Redesigning a minibinder against an archaeal Longin domain protein

The starting design was a 91-residue helical minibinder that lay across a largely hydrophobic face of its target, the FUZ/MON1/HPS1 first Longin domain-containing protein of Candidatus Lokiarchaeota archaeon Loki_b32. All structures were computed, and every verdict on binding was drawn from those models rather than from measurement.

Target sequence: MVKLVQDLWILSQAGKVLYQRVFNVKMHAQLFGALLSALTSFSKEISNTGLTNFQSSSYKFTILKKEPLDFVATSDVQDNVKKVKAGLNKISKIFFTKYEDILADWDNWDRNTDYFSDFEEDIKAYLKVR

Starting design: SPFFHLYSFFLNLDPKGEEEAEQISEEFYEYFGDDDDDDDDEDDEDVDFLLQEFFSKVIDAFFEAVEEDDFDDYADEILDAMDEFVKKLKQ

Predicted structure:
């Protein structure tokens, strides 16, 4: 239950991938992140609340929107969205706490994503292991 | 513009695909940009269901293109999915 998150994307609203943990989706990480960001932003224009989950043929996608970022996770299609979202919410709180200096000065961030490269160690409790 | 993020994605997909990205943006604007995007009487639940269908098709097409290592038809598949989405919204 605690370990439901498979792939994880942490995205800016411009579609830049700040952090990605690959479990299933291995190719074209930047392009896929841009697609996810475009789709989530598009849904906000069409729906008052915006879309927070959907399912492809292979995976369930859960979207947690926390300005200025989007957190997106894959999980098994049978997984409960609320449980995945709870794990994703805890991941988001850890991210905002750990990188608060970058987030506090977001407009002046040098866009070097290497700052986030060690994030997986902090969130292992929520990640599905291989 | 409500289409900016989707247009930006298409430019990132294939820099040479600017014409396709522009076509997709114009087609979407044609369906939504005419009168008012002011809270049509669309039920939010119905819109969310149609968005889920649209996203599912677009994501499945992406994974198929990755598996085949071939994005040549991907823009057209997105256009088809968007056309279906807009048609269902208009009824």
């Amino acid at each position: 239950m605690v370990k439901l998150v498979q792939d994880l994307w942490i995205l800016s609203q411009a579609g830049k991938v700040l952090y990605q943990r690959v479990f299933n989706v291995k190719m074209h990480a930047q392009l896929f992140g841009a697609l996810l960001s475009a789709l989530t932003s598009f849904s906000k224009e069409i729906s008052n609340t915006g879309l927070t989950n959907f399912q492809s043929s292979s995976y369930k996608f859960t979207i947690l929107k926390k300005e200025p970022l989007d957190f997106v996770a894959t999980s098994d299609v049978q997984d409960n969205v609320k449980k995945v979202k709870a794990g994703l919410n805890k991941i988001s709180k850890i991210f905002f706490t750990k990188y608060e200096d970058i987030l506090a000065d977001w407009d002046n961030w040098d866009r070097n994503t290497d700052y986030f490269s060690d994030f997986e160690e902090d969130i292992k409790a929520y990640l599905k292991v291989r | 513009s409500p289409f900016f993020h989707l247009y930006s994605f298409f430019l990132n997909l294939d820099p040479k695909g600017e014409e396709e990205a522009e076509q997709i943006s114009e087609e979407f604007y044609e369906y939504f940009g005419d009168d008012d995007d002011d809270d049509d009487d669309e039920d939010d639940e119905d819109v969310d269901f149609l968005l889920q269908e649209f996203f599912s098709k677009v994501i499945d097409a992406f994974f198929e293109a990755v598996e085949e290592d071939d994005f040549d038809d991907y823009a057209d598949e997105i256009l088809d999915a968007m056309d279906e989405f807009v048609k269902k919204l208009k009824q």

The binder's third helix supplied most of the interface. Its nonpolar side chains covered target L31, F32, L35, L39 and F42, on a helical stretch, and reached target L51, F54 and F61. Its polar residues hydrogen-bonded around target S47, N48 and N53 to S57. The binder's first helix lay alongside, running from target E45 to L31. Each mutant was made from the working design, the best so far, and every edit refers to a binder position.

1. The first mutant combined H5→L, D44→E and D48→N. Binder H5 had rested on target A38 and S41, while D44 and D48 had hydrogen-bonded to target N48 and S47, respectively. With these edits, the binder ended up with about the same predicted binding. Its L5 made no lasting contact, the longer E44 bonded along target S47 to T49, and its N48 kept the bond to target S47. Gains and losses may have cancelled, and the edits were not kept.

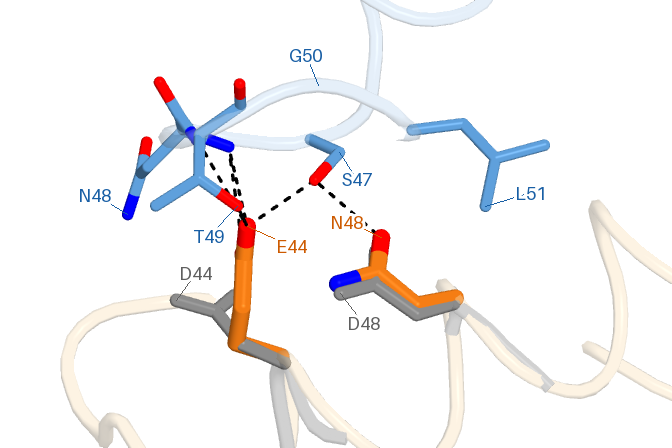
D44→E and D48→N near target S47, N48 and T49, with old side chains in gray, new ones in orange and target residues in blue. Only one of the repeated predictions is pictured each time, with dashes for its possible hydrogen bonds; a bond that most other predictions lack is treated as absent in the text.

2. Next came D44→K, F62→E and Y74→K. Binder D44 had bonded to target N48, F62 had covered target L31, F32 and L35, and Y74 had grazed target L35. Relative to the working design, the edits seemed to disfavor complex formation in the model. K44 lost the hydrogen bond, E62 lost target L31, and K74 had no stable partner. A carboxylate on a hydrophobic patch was a plausible cause, though not isolated, and a new salt bridge from binder E67 to target K26 did not compensate.

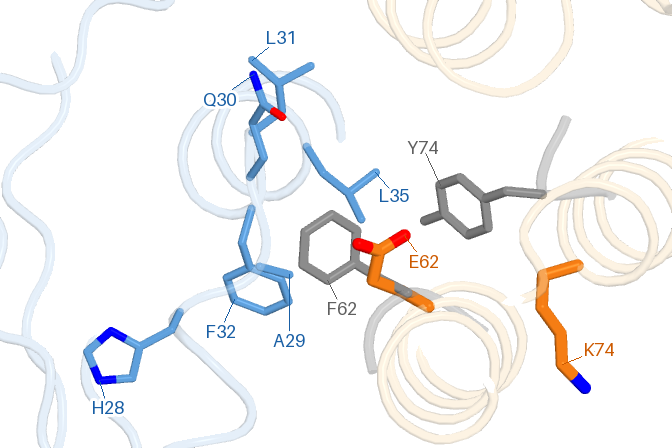
F62→E and Y74→K near target L31, F32 and L35.

3. This mutant carried L6→Y, V47→I and Q52→L. Binder L6 had touched target F42, V47 had brushed target I46, and Q52 had lain on target L51 and F54 while bonding to the backbone of target N53. The edits were predicted to render the binder far less potent. No reliable placement on the target emerged, so contacts could not identify the cause.

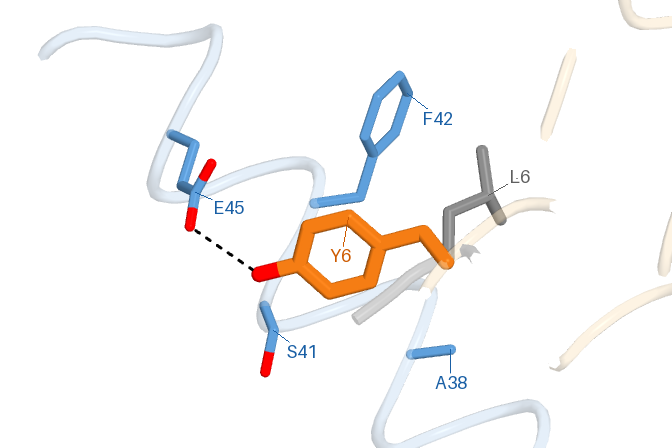
L6→Y near target A38, S41, F42 and E45.

4. D60→T replaced an aspartate that had hydrogen-bonded to both the side chain and backbone of target S57. In our computational screen, it was predicted to weaken binding. T60 only skimmed target S56 and S57, suggesting that the short, branched threonine could not reproduce the aspartate's bonds to this loop.

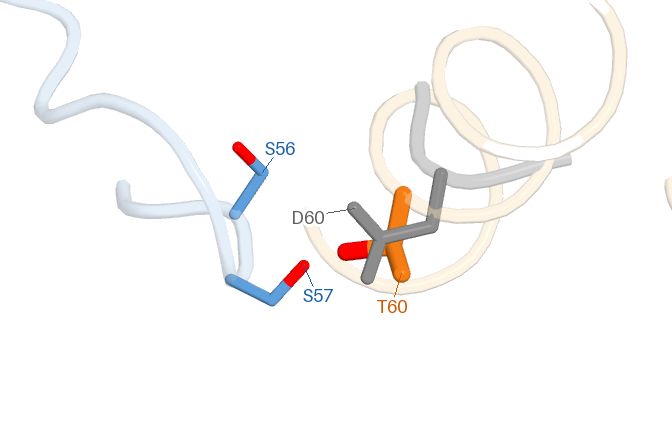
D60→T beside target S56 and S57.

5. Here F28→V, D39→T and D60→Q were examined. Binder F28 had touched target F42, D39 had lacked a regular partner, and D60 had bonded to target S57. Predicted binding was diminished. Yet V28 still reached target F42, Q60 kept the bonds, and T39 remained free. Binder I59 lost target L39 while other contacts appeared, leaving no clear explanation.

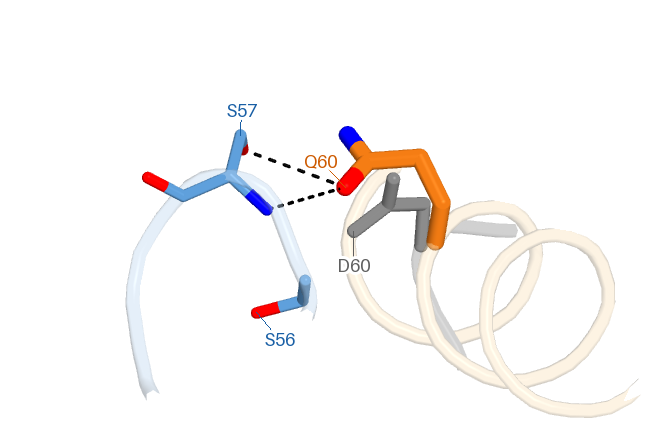
D60→Q beside target S56 and S57.

6. Y74→F removed the hydroxyl from a ring that had only grazed target L35. The binder ended up binding about as well as before in the model. F74 made the same marginal contact, so the hydroxyl probably contributed little. The working design was unchanged.

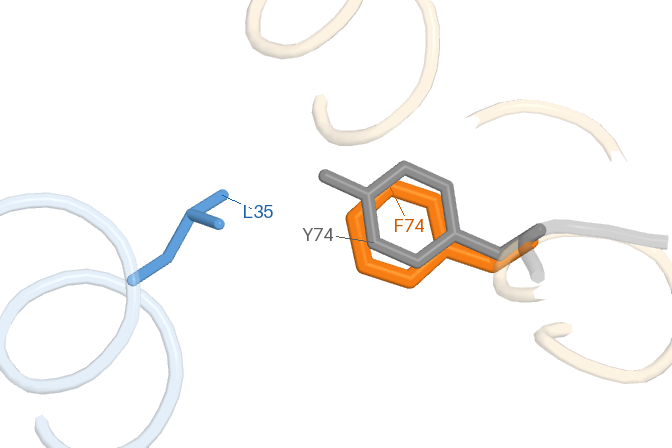
Y74→F beside target L35.

7. F9→I, F62→N and Y74→W altered neighboring rings. Binder F9 had covered target L31, A34 and L35, F62 had covered target L31, F32 and L35, and Y74 had sat at the edge of target L35. Relative to the working design, the edits seemed to strongly disfavor the modelled complex. The binder could not be placed with confidence. Stripping the F9 and F62 rings from one patch may have been responsible, although the bulkier W74 could also have contributed.

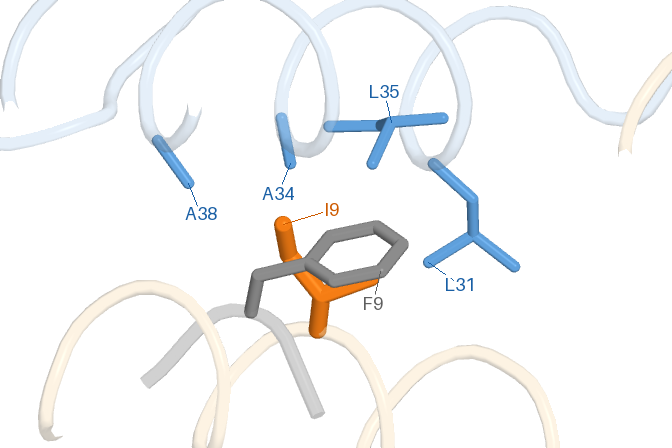
F9→I near target L31, A34, L35 and A38.

8. F62→R exchanged the ring on target L31, F32 and L35 for a long, positively charged side chain. The edit was expected to render the binder less potent. R62 kept target F32 and L35 but lost L31, and binder F63, V66 and F71 lost contacts with the target loop spanning V25 to H28. Arginine apparently covered this nonpolar patch less well than a flat ring.

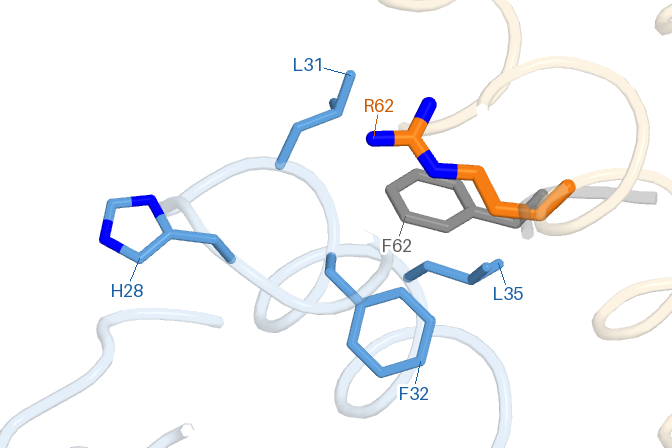
F62→R near target H28, L31, F32 and L35.

9. L6→I changed the branching of a side chain resting on target F42. In our computational screen, it was predicted to leave binding essentially unchanged. I6 still met target F42, suggesting that either aliphatic shape served. The edit was not carried forward.

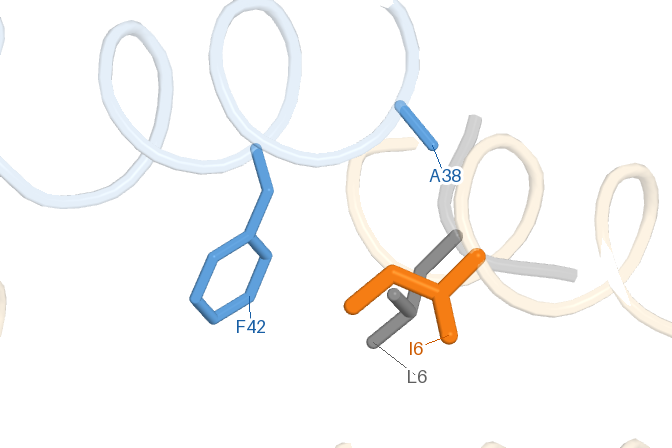
L6→I near target A38 and F42.

10. Here F55→V, D60→Y and F63→W were examined. Binder F55 had touched target L39, S43, L51 and F54, D60 had bonded to target S57, and F63 had touched target V25, F32 and Y59. Predicted binding was greatly diminished. V55 no longer reached target S43, Y60 lost the hydrogen bonds, and W63 traded target V25 for M27 and F61. Binder Q52 also lifted off target L51 and F54. The damage was probably cumulative.

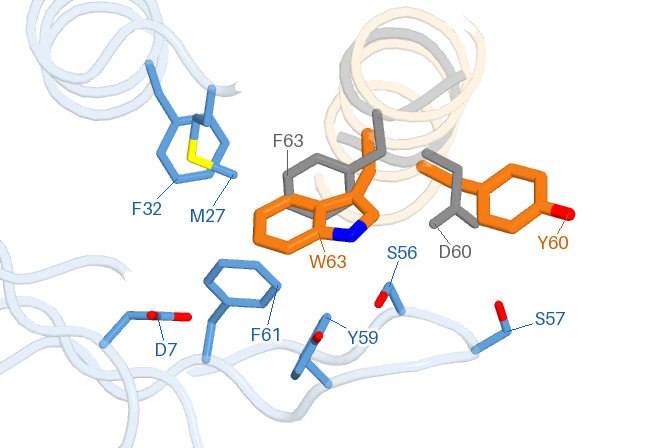
F63→W and D60→Y near target M27, F32, S57, Y59 and F61.

11. This mutant combined L6→E, F9→L and F28→W. Binder L6 and F28 had both touched target F42, and F9 had covered target L31, A34 and L35. The binder ended up with poorer predicted binding. It shifted on the target, none of the new side chains held a contact, and binder H5 and L13 lost theirs. The first helix appeared to have lost its footing, though no single edit could be blamed.

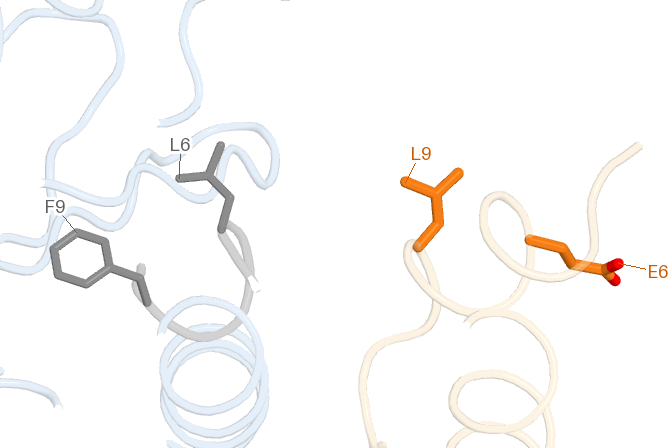
F9→L and L6→E, with the old binder laid onto the new pose and no target residue near enough to draw.

12. Q52→M replaced the glutamine that had lain on target L51 and F54 and bonded to the backbone of target N53. Relative to the working design, it seemed to leave modelled complex formation unaffected. M52 kept the packing without the hydrogen bond, so a long, unbranched side chain may have mattered more than the amide. Glutamine was retained.

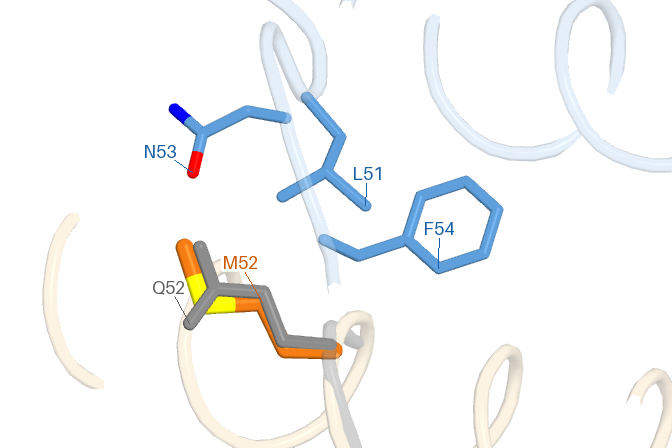
Q52→M near target L51, N53 and F54.

13. D48→N, F55→M and S56→G came together. Binder D48 had bonded to target S47, F55 had touched target L39, S43, L51 and F54, and S56 had bonded to the backbone of target Q55. The edits were predicted to render the binder more potent, and this mutant became the working design. Binder N48 added a bond to target T49 and packed against target L51, M55 kept the ring's partners, and G56 gave up the serine's bond. Binder D44 now bonded to target T49 and the backbone of target N48. Flexible methionine and tiny glycine may have let the helix settle against this loop, but credit could not be divided. D48→N had brought no net gain with its partners in mutant 1.

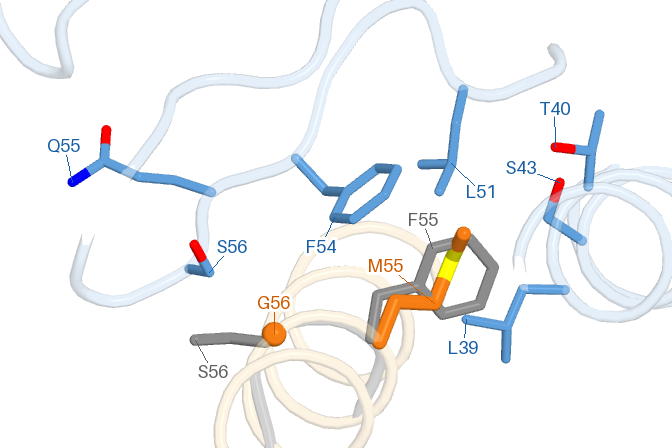
F55→M and S56→G near target L39, S43, L51, F54 and Q55.

14. I59→V shortened a side chain nestled among target F32, L39, S56 and F61. In our computational screen, it was predicted to weaken binding. V59 picked up target F54 but lost L39. Removing one methylene probably left this largely hydrophobic pocket underfilled.

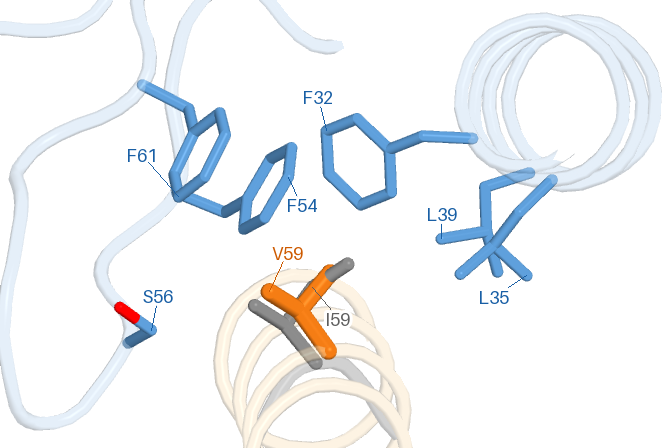
I59→V among target F32, L39, F54, S56 and F61.

15. Here F63→L was examined, at a ring that had touched target V25, F32 and Y59. Predicted binding was largely unaffected. L63 kept target F32 and Y59, although it lost V25 and binder I59 lost target F32. A smaller hydrophobic group apparently sufficed, but the working design kept phenylalanine.

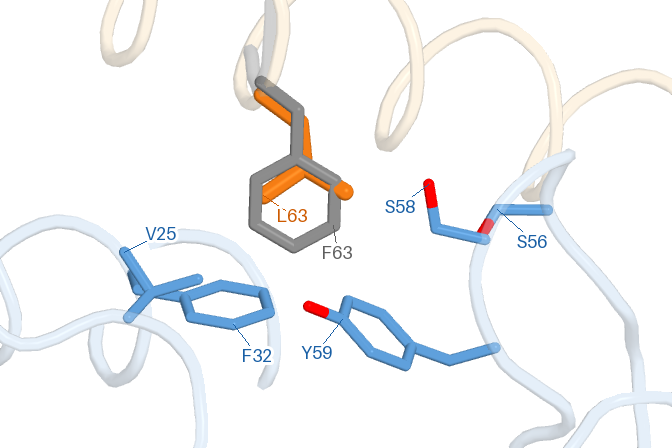
F63→L near target V25, F32 and Y59.

16. This mutant carried N12→Q, Q52→S and F85→L. Binder N12 had made no consistent contact, Q52 had engaged target L51, N53 and F54, and F85 had touched target F42. The binder ended up binding worse in the model. Q12 brushed target A34 and L85 kept target F42, but S52 retained only target F54. Position 52 showed the clearest loss, although the edits were not separated here.

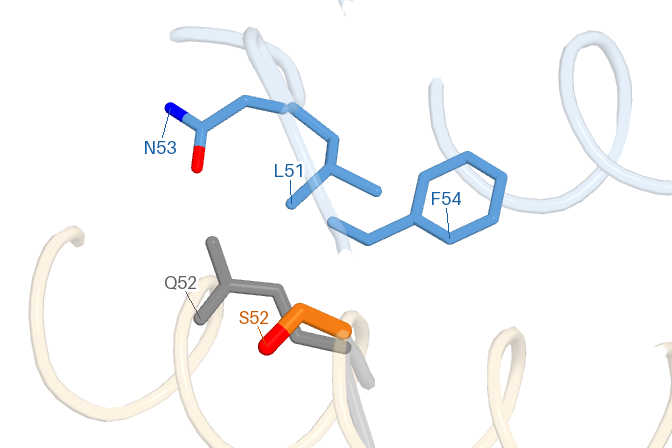
Q52→S near target L51, N53 and F54.

17. F62→V put a small hydrophobic residue in place of the ring on target L31, F32 and L35. Relative to the working design, it seemed to disfavor the predicted complex. V62 only skimmed target M27 and L35, and the binder shifted, pulling its H5 off target A38 and S41. Together with the arginine mutant, this suggested that the site needed both bulk and nonpolar character.

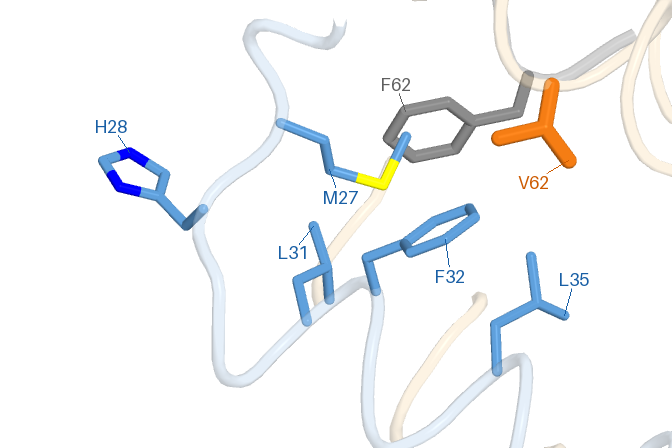
F62→V near target M27, L31, F32 and L35.

18. Q52→S alone shortened the side chain that had engaged target L51, N53 and F54. It was expected to render the binder less potent. S52 again kept only target F54, so this edit could account for the result of mutant 16. Since methionine had been tolerated without the hydrogen bond, failure to reach target L51 was the likelier cause.

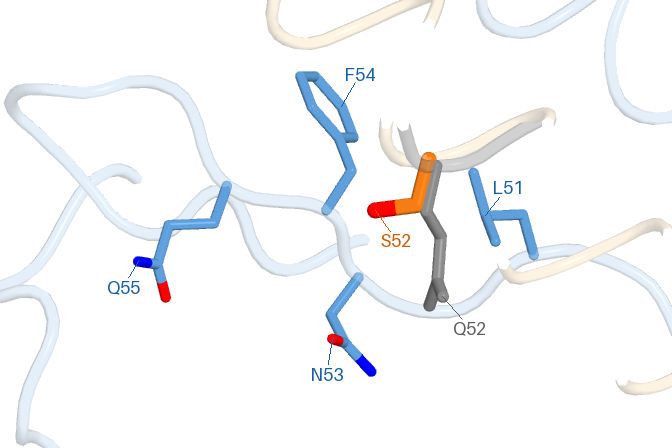
Q52→S near target L51, N53, F54 and Q55.

19. A21→F enlarged a residue in the binder's second helix that had made no lasting contact with the target. In our computational screen, it was predicted to strengthen binding, and the mutant became the working design. F21 did not engage the target either, and some contacts were lost, including binder F28 with target F42. The contacts did not explain the gain, and better packing within the binder was only a conjecture.

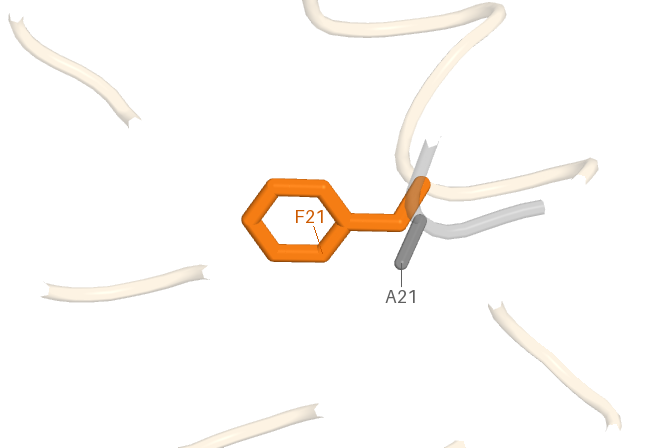
A21→F, with no target residue near enough to draw.

The best design overall was mutant 19, carrying A21→F, D48→N, F55→M and S56→G. Its predicted binding was far better than that of the starting design, and its interface was modelled with confidence.

Final design: SPFFHLYSFFLNLDPKGEEEFEQISEEFYEYFGDDDDDDDDEDDEDVNFLLQEFMGKVIDAFFEAVEEDDFDDYADEILDAMDEFVKKLKQ

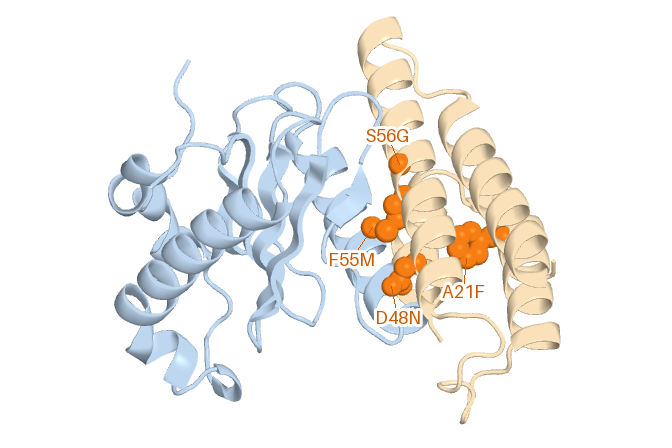
The whole final complex, with the target in pale blue, the binder in pale orange and side chains that differ from the start as orange spheres.

The predictions favored a binder whose third helix covered the target's hydrophobic face with well-fitted side chains. Binder position 62 did best with phenylalanine over target L31, F32 and L35, and position 59 with isoleucine reaching target L39. Position 52 needed a long side chain, glutamine or methionine, on target L51 and F54. Methionine served at 55, in company with glycine at 56 and asparagine at 48. Binder F9 shared the patch around target L31, while L6, L51, F54 and F85 surrounded target F42. Isoleucine at 6, leucine at 63 and phenylalanine at 74 were tolerated.

At the edges, the models favored hydrogen bonds from binder D60 to target S57, and from binder D44 and N48 to the target loop at S47 to T49. Phenylalanine at 21 helped from outside the interface. The predictions argued against charged or small residues at 62, shorter ones at 52 and 59, threonine at 60, and replacing several of the side chains on the hydrophobic patch around target L31 at once.